Designing a nanobody against acyl carrier protein

The starting design was a nanobody of 123 residues modelled against acyl carrier protein, the small acidic protein that carries growing chains in fatty acid synthesis.

Target: MNEQEIFEKVQTIISEQLGVDKSQVTKDANFANDLGADSLDTVELVMAIEEAFNIEIPDDAAEQISNLQQAVDFISQKVAA

Starting design: QVQLVESGGGLVQAGGSLRLSCTASGRTISDYDVAWFRQAPGKERDRVSAIRARGGRTWYHDSVKGRFTISRDNAKNTVYLQMNSLKPEDTAVYYCAAVLASPSGGGLGKPYWGQGTQVTVSS

Predicted starting complex, target first:
Amino acid sequence: MNEQEIFEKVQTIISEQLGVDKSQVTKDANFANDLGADSLDTVELVMAIEEAFNIEIPDDAAEQISNLQQAVDFISQKVAA
Amino acid sequence: QVQLVESGGGLVQAGGSLRLSCTASGRTISDYDVAWFRQAPGKERDRVSAIRARGGRTWYHDSVKGRFTISRDNAKNTVYLQMNSLKPEDTAVYYCAAVLASPSGGGLGKPYWGQGTQVTVSS
């Protein structure tokens, strides 16, 4: 699984879960500040990511993931293991 | 950290009422935003109602406004969902979820989920 495939899959998930155009989901766009996610939106986003990649995101990792690129970086490390 | 147990589900006739409970252990529920979600067979999970840790603000999905009431009892470490005027389309597994109220961190909140409680509304 390469990073480009992960990036596109996560970008689609974020777009669908937050109800924003993919063009707004840039690699550095902050979920809360730029895309309007609240704490409960992030619950749905975590669930969608964990299901899509069959992974678990620990509390401390989740707190560090605030944009698309950070999610891609975490997922890349998890699925490569 | 926090563990959640739902209760209060069951079978009820249309027009009836149920009160769901979401009781926390391990941590105080007062630090968490709490939401009820529901998932019917073949459907995506939908957020039904939420209550914030700060200020106690509530939110309701349009399909349940005026029928459901969410409340918090921090002394009992419990969040309730009072469901009135139930309809067959309310049939689903209901889950409570808790996430630390972190208004400005920008990161993903890890949800803590209960096991779910079945609500079935017959006509």
């Amino acid at each position: 699984m390469n990073e480009q495939e992960i990036f596109e899959k996560v970008q689609t998930i974020i777009s669908e879960q937050l109800g924003v155009d993919k063009s707004q989901v840039t690699k550095d766009a902050n979920f809360a500040n730029d895309l309007g996610a609240d704490s409960l939106d992030t619950v749905e986003l975590v669930m969608a990511i964990e299901e899509a990649f069959n992974i678990e995101i620990p509390d401390d990792a989740a707190e560090q993931i605030s944009n698309l690129q950070q999610a891609v970086d975490f997922i890349s490390q998890k699925v490569a293991a | 950290q926090v563990q959640l147990v739902e209760s209060g589900g069951g079978l009820v006739q249309a027009g009836g009422s149920l009160r769901l409970s979401c009781t926390a252990s391990g941590r105080t529920i007062s630090d968490y935003d709490v939401a009820w979600f529901r998932q019917a067979p073949g459907k995506e999970r939908d957020r039904v109602s939420a209550i914030r840790a700060r200020g106690g603000r509530t939110w309701y999905h349009d399909s349940v406004k005026g029928r459901f009431t969410i409340s918090r009892d921090n002394a009992k470490n419990t969040v309730y969902l009072q469901m009135n005027s139930l309809k067959p389309e309310d049939t689903a597994v209901y889950y409570c979820a808790a996430v630390l109220a972190s208004p400005s961190g920008g990161g993903l909140g890890k949800p803590y989920w209960g096991q779910g409680t079945q609500v079935t509304v017959s006509s």

Residues are numbered sequentially along each chain, not by an antibody scheme. All structures and binding changes here were computed from predicted interfaces, and none was measured.

The binder's CDR3 loop placed L108 among target F31, T42, L45, V46, A62 and I65, with backbone hydrogen bonds to A62 and I65. Nearby, binder V99 and P111 lay against target V43, and binder K110 against target D59. Binder D33 in CDR1 hydrogen-bonded to target S39, and binder R52 in CDR2 formed a salt bridge with target D38. From the framework, F37 met target E44, while R45 and W113 met target M47.

Each candidate made one or two swaps in the best binder so far, called the working design.

Candidate 1. The binder with L108→S was predicted to bind less avidly than the working design, at this point the starting sequence. Leucine had filled a largely hydrophobic pocket on the target, and with serine the model could not place the binder reliably. A small polar side chain probably left that pocket unfilled.

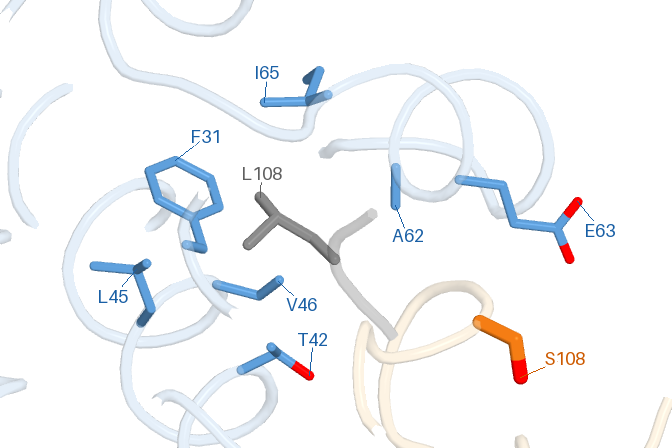
L108→S laid onto the earlier pose near target F31, V46 and I65, with the old side chain gray, the new one orange and target residues blue. The close-ups each come from a single predicted structure, whose polar contacts are dashed; a bond that most other predictions lack is treated as absent in the text.

Candidate 2. The G107→S/L108→R variant looked, in the model, like a worse binder than the working design. Binder G107 in CDR3 had only grazed target T42, A62, E63, I65 and S66, and the variant's placement was uncertain. Putting a charge in the leucine pocket was the likelier problem, though this pair could not show it.

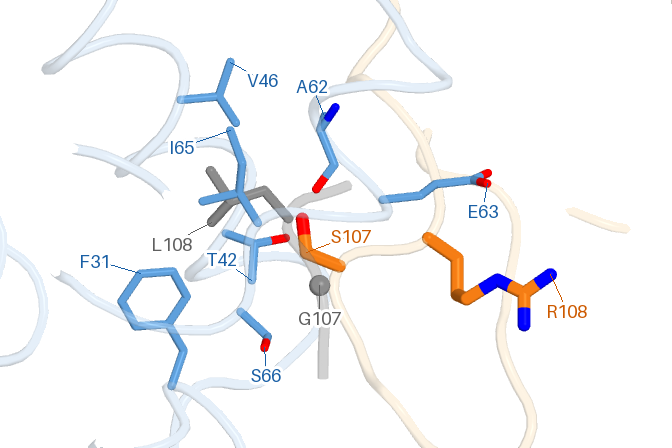
G107→S/L108→R laid onto the earlier pose near target F31, V46, A62 and E63.

Candidate 3. My guess from the prediction was that G106→D weakened binding. This CDR3 glycine had skimmed target N30, F31, A32, I65 and S66, and the aspartate version had no dependable binding position. The loop may need glycine's small size or backbone freedom here.

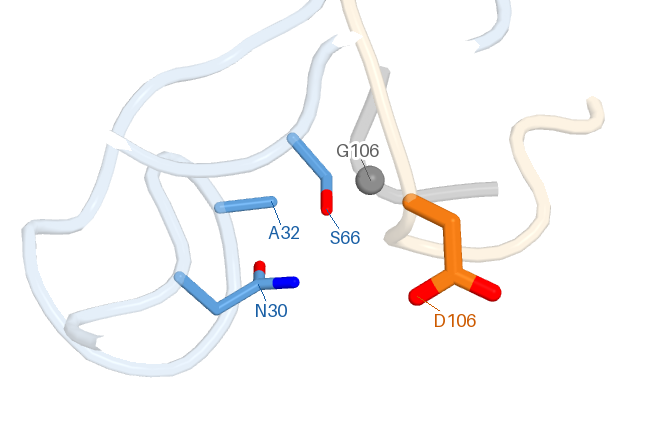
G106→D beside target N30, A32 and S66.

Candidate 4. Predicted binding after D33→S/A35→S was worse than that of the working design. In CDR1, D33 had bonded to target S39 and rested against target L40, which binder A35 brushed. The new arrangement was unresolved, so neither serine could be singled out.

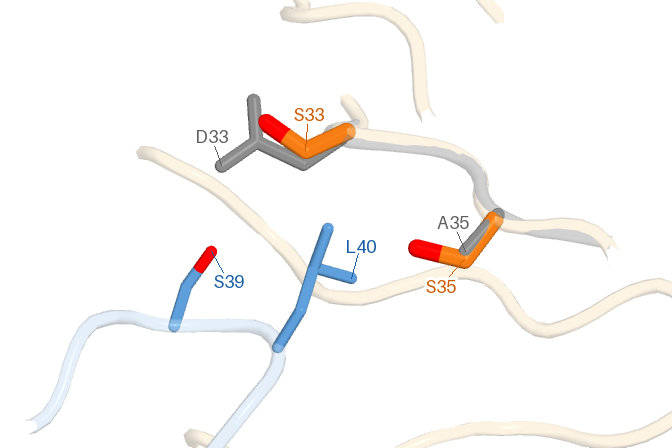
D33→S/A35→S laid onto the earlier pose near target S39 and L40.

Candidate 5. With L108→R alone, the binder was predicted to hold the target less tightly, and its position was again uncertain. This swap was therefore harmful without the serine of candidate 2. Arginine presumably suited the nonpolar pocket poorly, even on an acidic target.

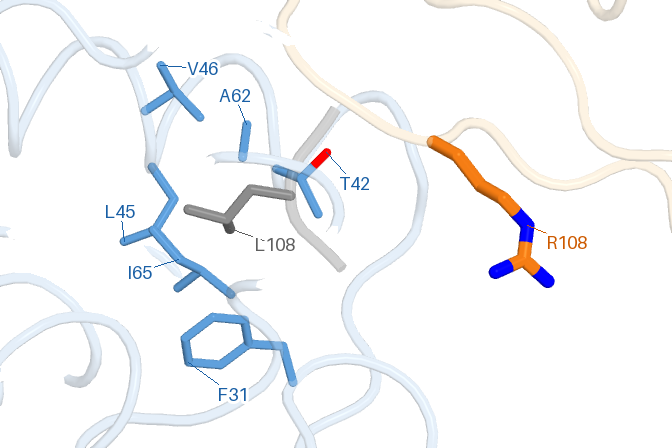
L108→R laid onto the earlier pose near target F31, L45, V46 and I65.

Candidate 6. The binder with L108→I/Y112→P was expected to bind less avidly than the working design. Binder Y112 in CDR3 had made no lasting target contact, and the variant could not be placed with confidence. Isoleucine's branching near the backbone might have fitted the pocket badly, or proline might have distorted the loop.

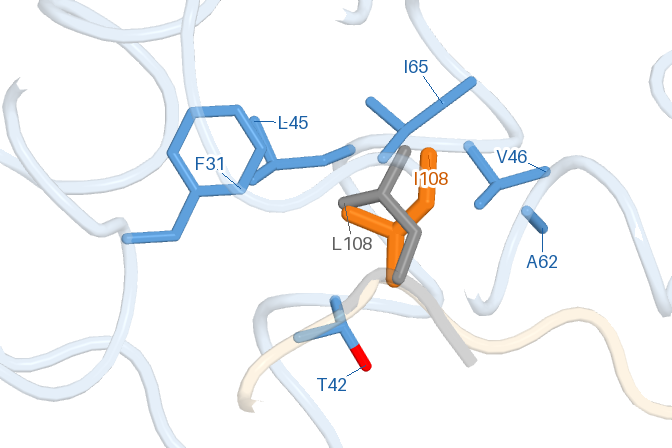
L108→I among target F31, T42, L45, V46, A62 and I65.

Candidate 7. The L108→K/K110→F variant was modelled as a worse binder than the working design. It put a charge in the pocket and replaced the lysine beside target D59 with an aromatic ring. No trustworthy complex emerged, and either swap could have contributed.

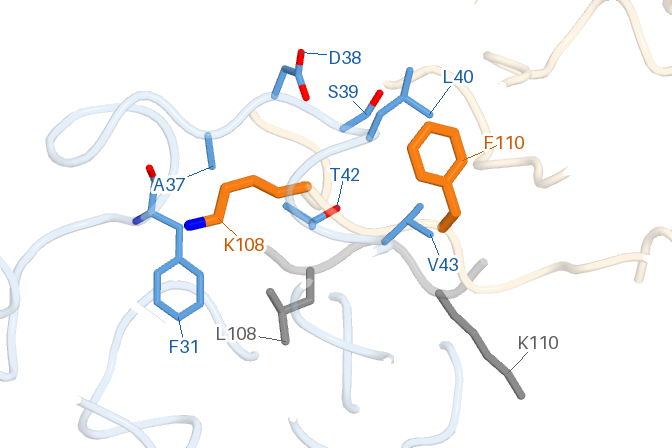
L108→K/K110→F laid onto the earlier pose near target F31, D38, L40 and V43.

Candidate 8. My reading of the prediction was that G106→S/G107→A weakened binding. Both glycines had passed lightly over target I65 and S66, and the new loop's position was unsettled. The result fitted a need for glycine at 106 without isolating it.

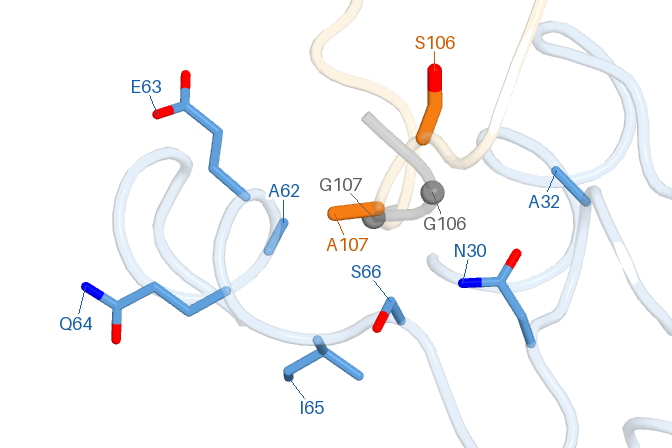
G106→S/G107→A near target N30, A32, E63 and S66.

Candidate 9. Computed binding after D33→S/G106→M was worse than that of the working design. The pair replaced the binder's hydrogen-bonding partner for target S39 and added bulk near target N30 and A32. Without a reliable structure, the effects could not be separated.

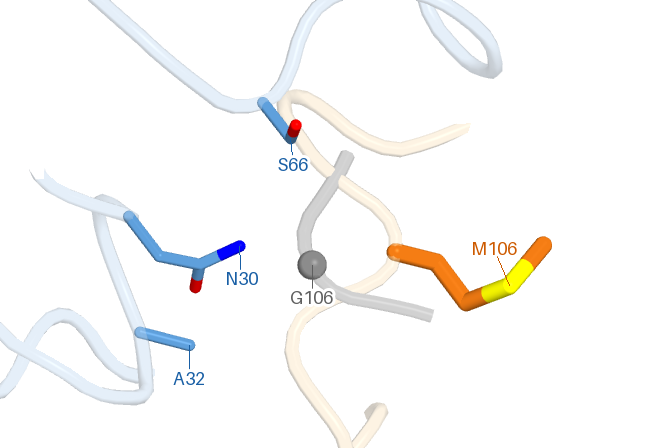
G106→M beside target N30, A32 and S66.

Candidate 10. With L108→W, the binder appeared in the model to bind less tightly. Leucine's well-defined seat gave way to an uncertain placement. Tryptophan is hydrophobic too, so the pocket probably selected for size and shape as well. After this candidate, the starting sequence was still the working design.

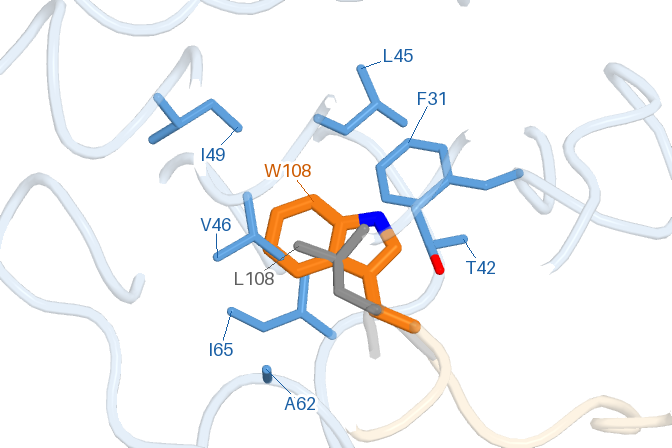
L108→W among target F31, L45, V46, I49 and I65.

Candidate 11. The binder with G109→K was predicted to bind more avidly than the working design. This CDR3 position kept its backbone hydrogen bond to target T42 and added a salt bridge to target E63. Binder V99 also reached target L40, while binder K110 gained a salt bridge to target E50 and a hydrogen bond to the target's I57 backbone. Positive charge plausibly suited this acidic rim, and the swap was carried forward.

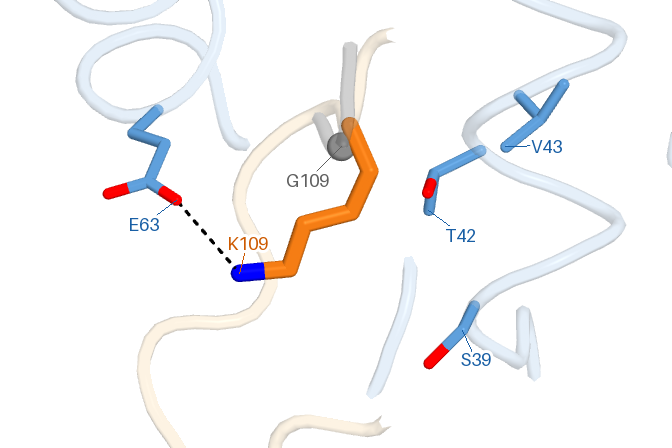
G109→K near target S39, T42, V43 and E63.

Candidate 12. The G107→S/P111→A variant looked, by prediction, like a far better binder than the working design. Serine settled against target E63, which glycine had only brushed, and alanine kept proline's contact with target V43. Binder R52 lost a contact with target L40. The gain might have come from the closer fit at E63 or from a loop freed of proline's constraint. Both swaps were kept.

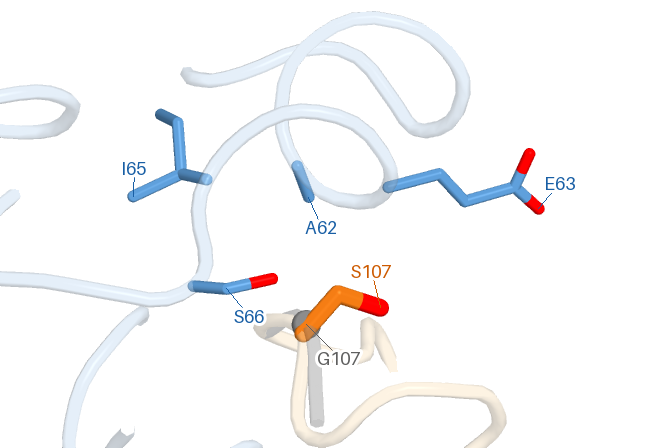
G107→S beside target A62, E63, I65 and S66.

Candidate 13. My guess from the model was that S107→F/K109→G greatly weakened binding. Phenylalanine spread from target E63 onto Q64, I65 and S66, so broader contact did not ensure a better result. Glycine kept the backbone bond to target T42, the only contact lysine still made. Losing its charge may have mattered, but the contacts did not explain the drop.

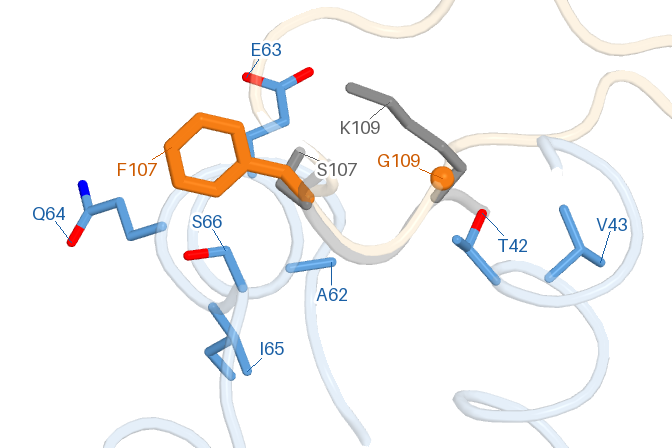
S107→F/K109→G near target T42, E63, Q64 and S66.

Candidate 14. Predicted binding after G105→Y was about on par with that of the working design. This CDR3 glycine had made a backbone hydrogen bond to target N30, whereas tyrosine only grazed target N30 and S66. The position seemed tolerant, and the swap was not adopted.

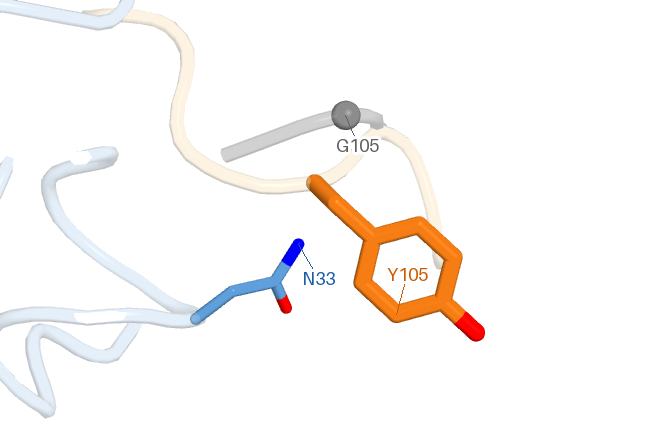
G105→Y beside target N33.

Candidate 15. With G106→S/L108→V, the binder was predicted to bind far less tightly. The pocket contacts of L108 and the light touches of G106 gave way to an unresolved complex. Valine may have been too short for the pocket, but replacing the glycine could also have been responsible.

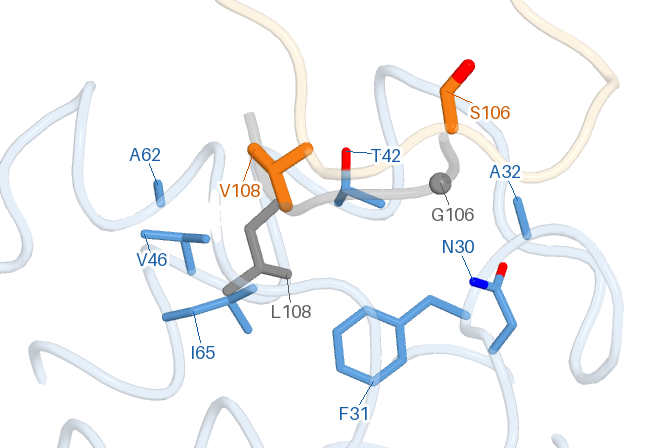
G106→S/L108→V near target N30, F31, V46 and I65.

Candidate 16. The binder with R52→Y/S107→N was expected to bind far more avidly than the working design. Tyrosine exchanged arginine's salt bridge to target D38 for a hydrogen bond and lay against both D38 and target L40. Asparagine, like serine, rested on target E63. A ring with a hydroxyl plausibly suited that mixed polar and nonpolar patch, though neither swap was tested alone. Both were carried forward.

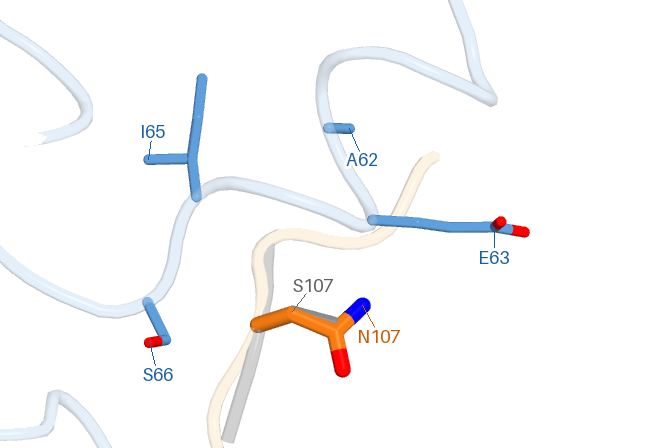
S107→N beside target A62, E63, I65 and S66.

Candidate 17. The D33→G variant looked in the model like a far worse binder than the working design. Aspartate had hydrogen-bonded to target S39 and touched target L40, while glycine kept no stable contact. This single swap suggested that the side chain was an important anchor, consistent with candidates 4 and 9.

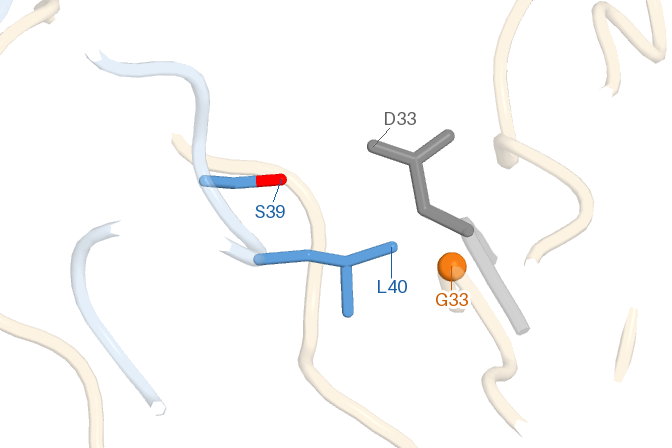
D33→G beside target S39 and L40.

Candidate 18. My reading of the prediction was that A35→M greatly weakened binding. Alanine by now sat against target L40, and methionine reached target V43 as well. However, binder V99 lost target L40, and binder K109 lost its backbone bond to target T42. The longer side chain probably nudged CDR3 out of place.

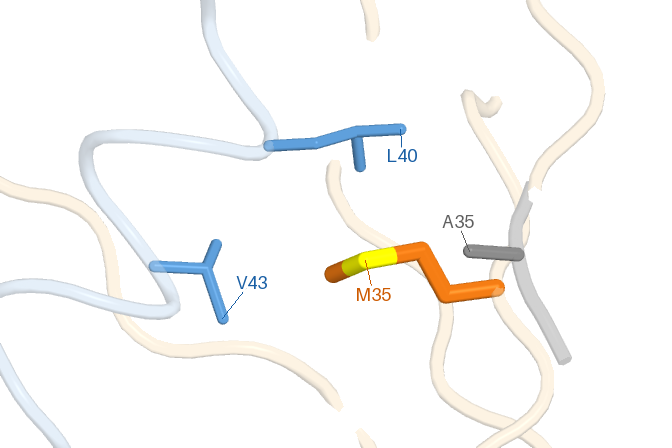
A35→M beside target L40 and V43.

The best design overall was candidate 16, which differed from the start by R52→Y/G107→N/G109→K/P111→A. It was predicted to bind far better than the start, with a confidently modelled interface.

Final design: QVQLVESGGGLVQAGGSLRLSCTASGRTISDYDVAWFRQAPGKERDRVSAIYARGGRTWYHDSVKGRFTISRDNAKNTVYLQMNSLKPEDTAVYYCAAVLASPSGGNLKKAYWGQGTQVTVSS

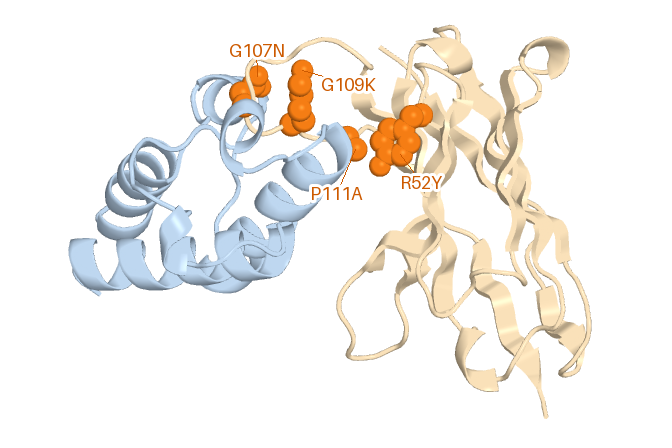
The final complex, with the target pale blue, the binder pale orange and side chains that differ from the start as orange spheres.

For this target, the predictions favored leucine at binder position 108, seated in the pocket around target F31, V46 and I65, with glycine at 106. Every candidate that replaced either fared worse. At the target's D38, S39 and L40 patch, they favored aspartate at binder 33, a small alanine at 35 and, as part of a pair, tyrosine at 52. Binder V99 and A111 covered target V43, and framework F37, R45 and W113 covered target M47.

Around that core, the predictions favored positive charge at binder 109. The final design also paired binder K110 with target E50, and binder R47 with target D41 and E44. Modest polar side chains at binder 107, beside target E63, featured in both large gains, always with a second swap. The changes to avoid were polar, charged or oversized residues in the leucine pocket, loss of the aspartate at 33, bulk at 35 and side chains at 106.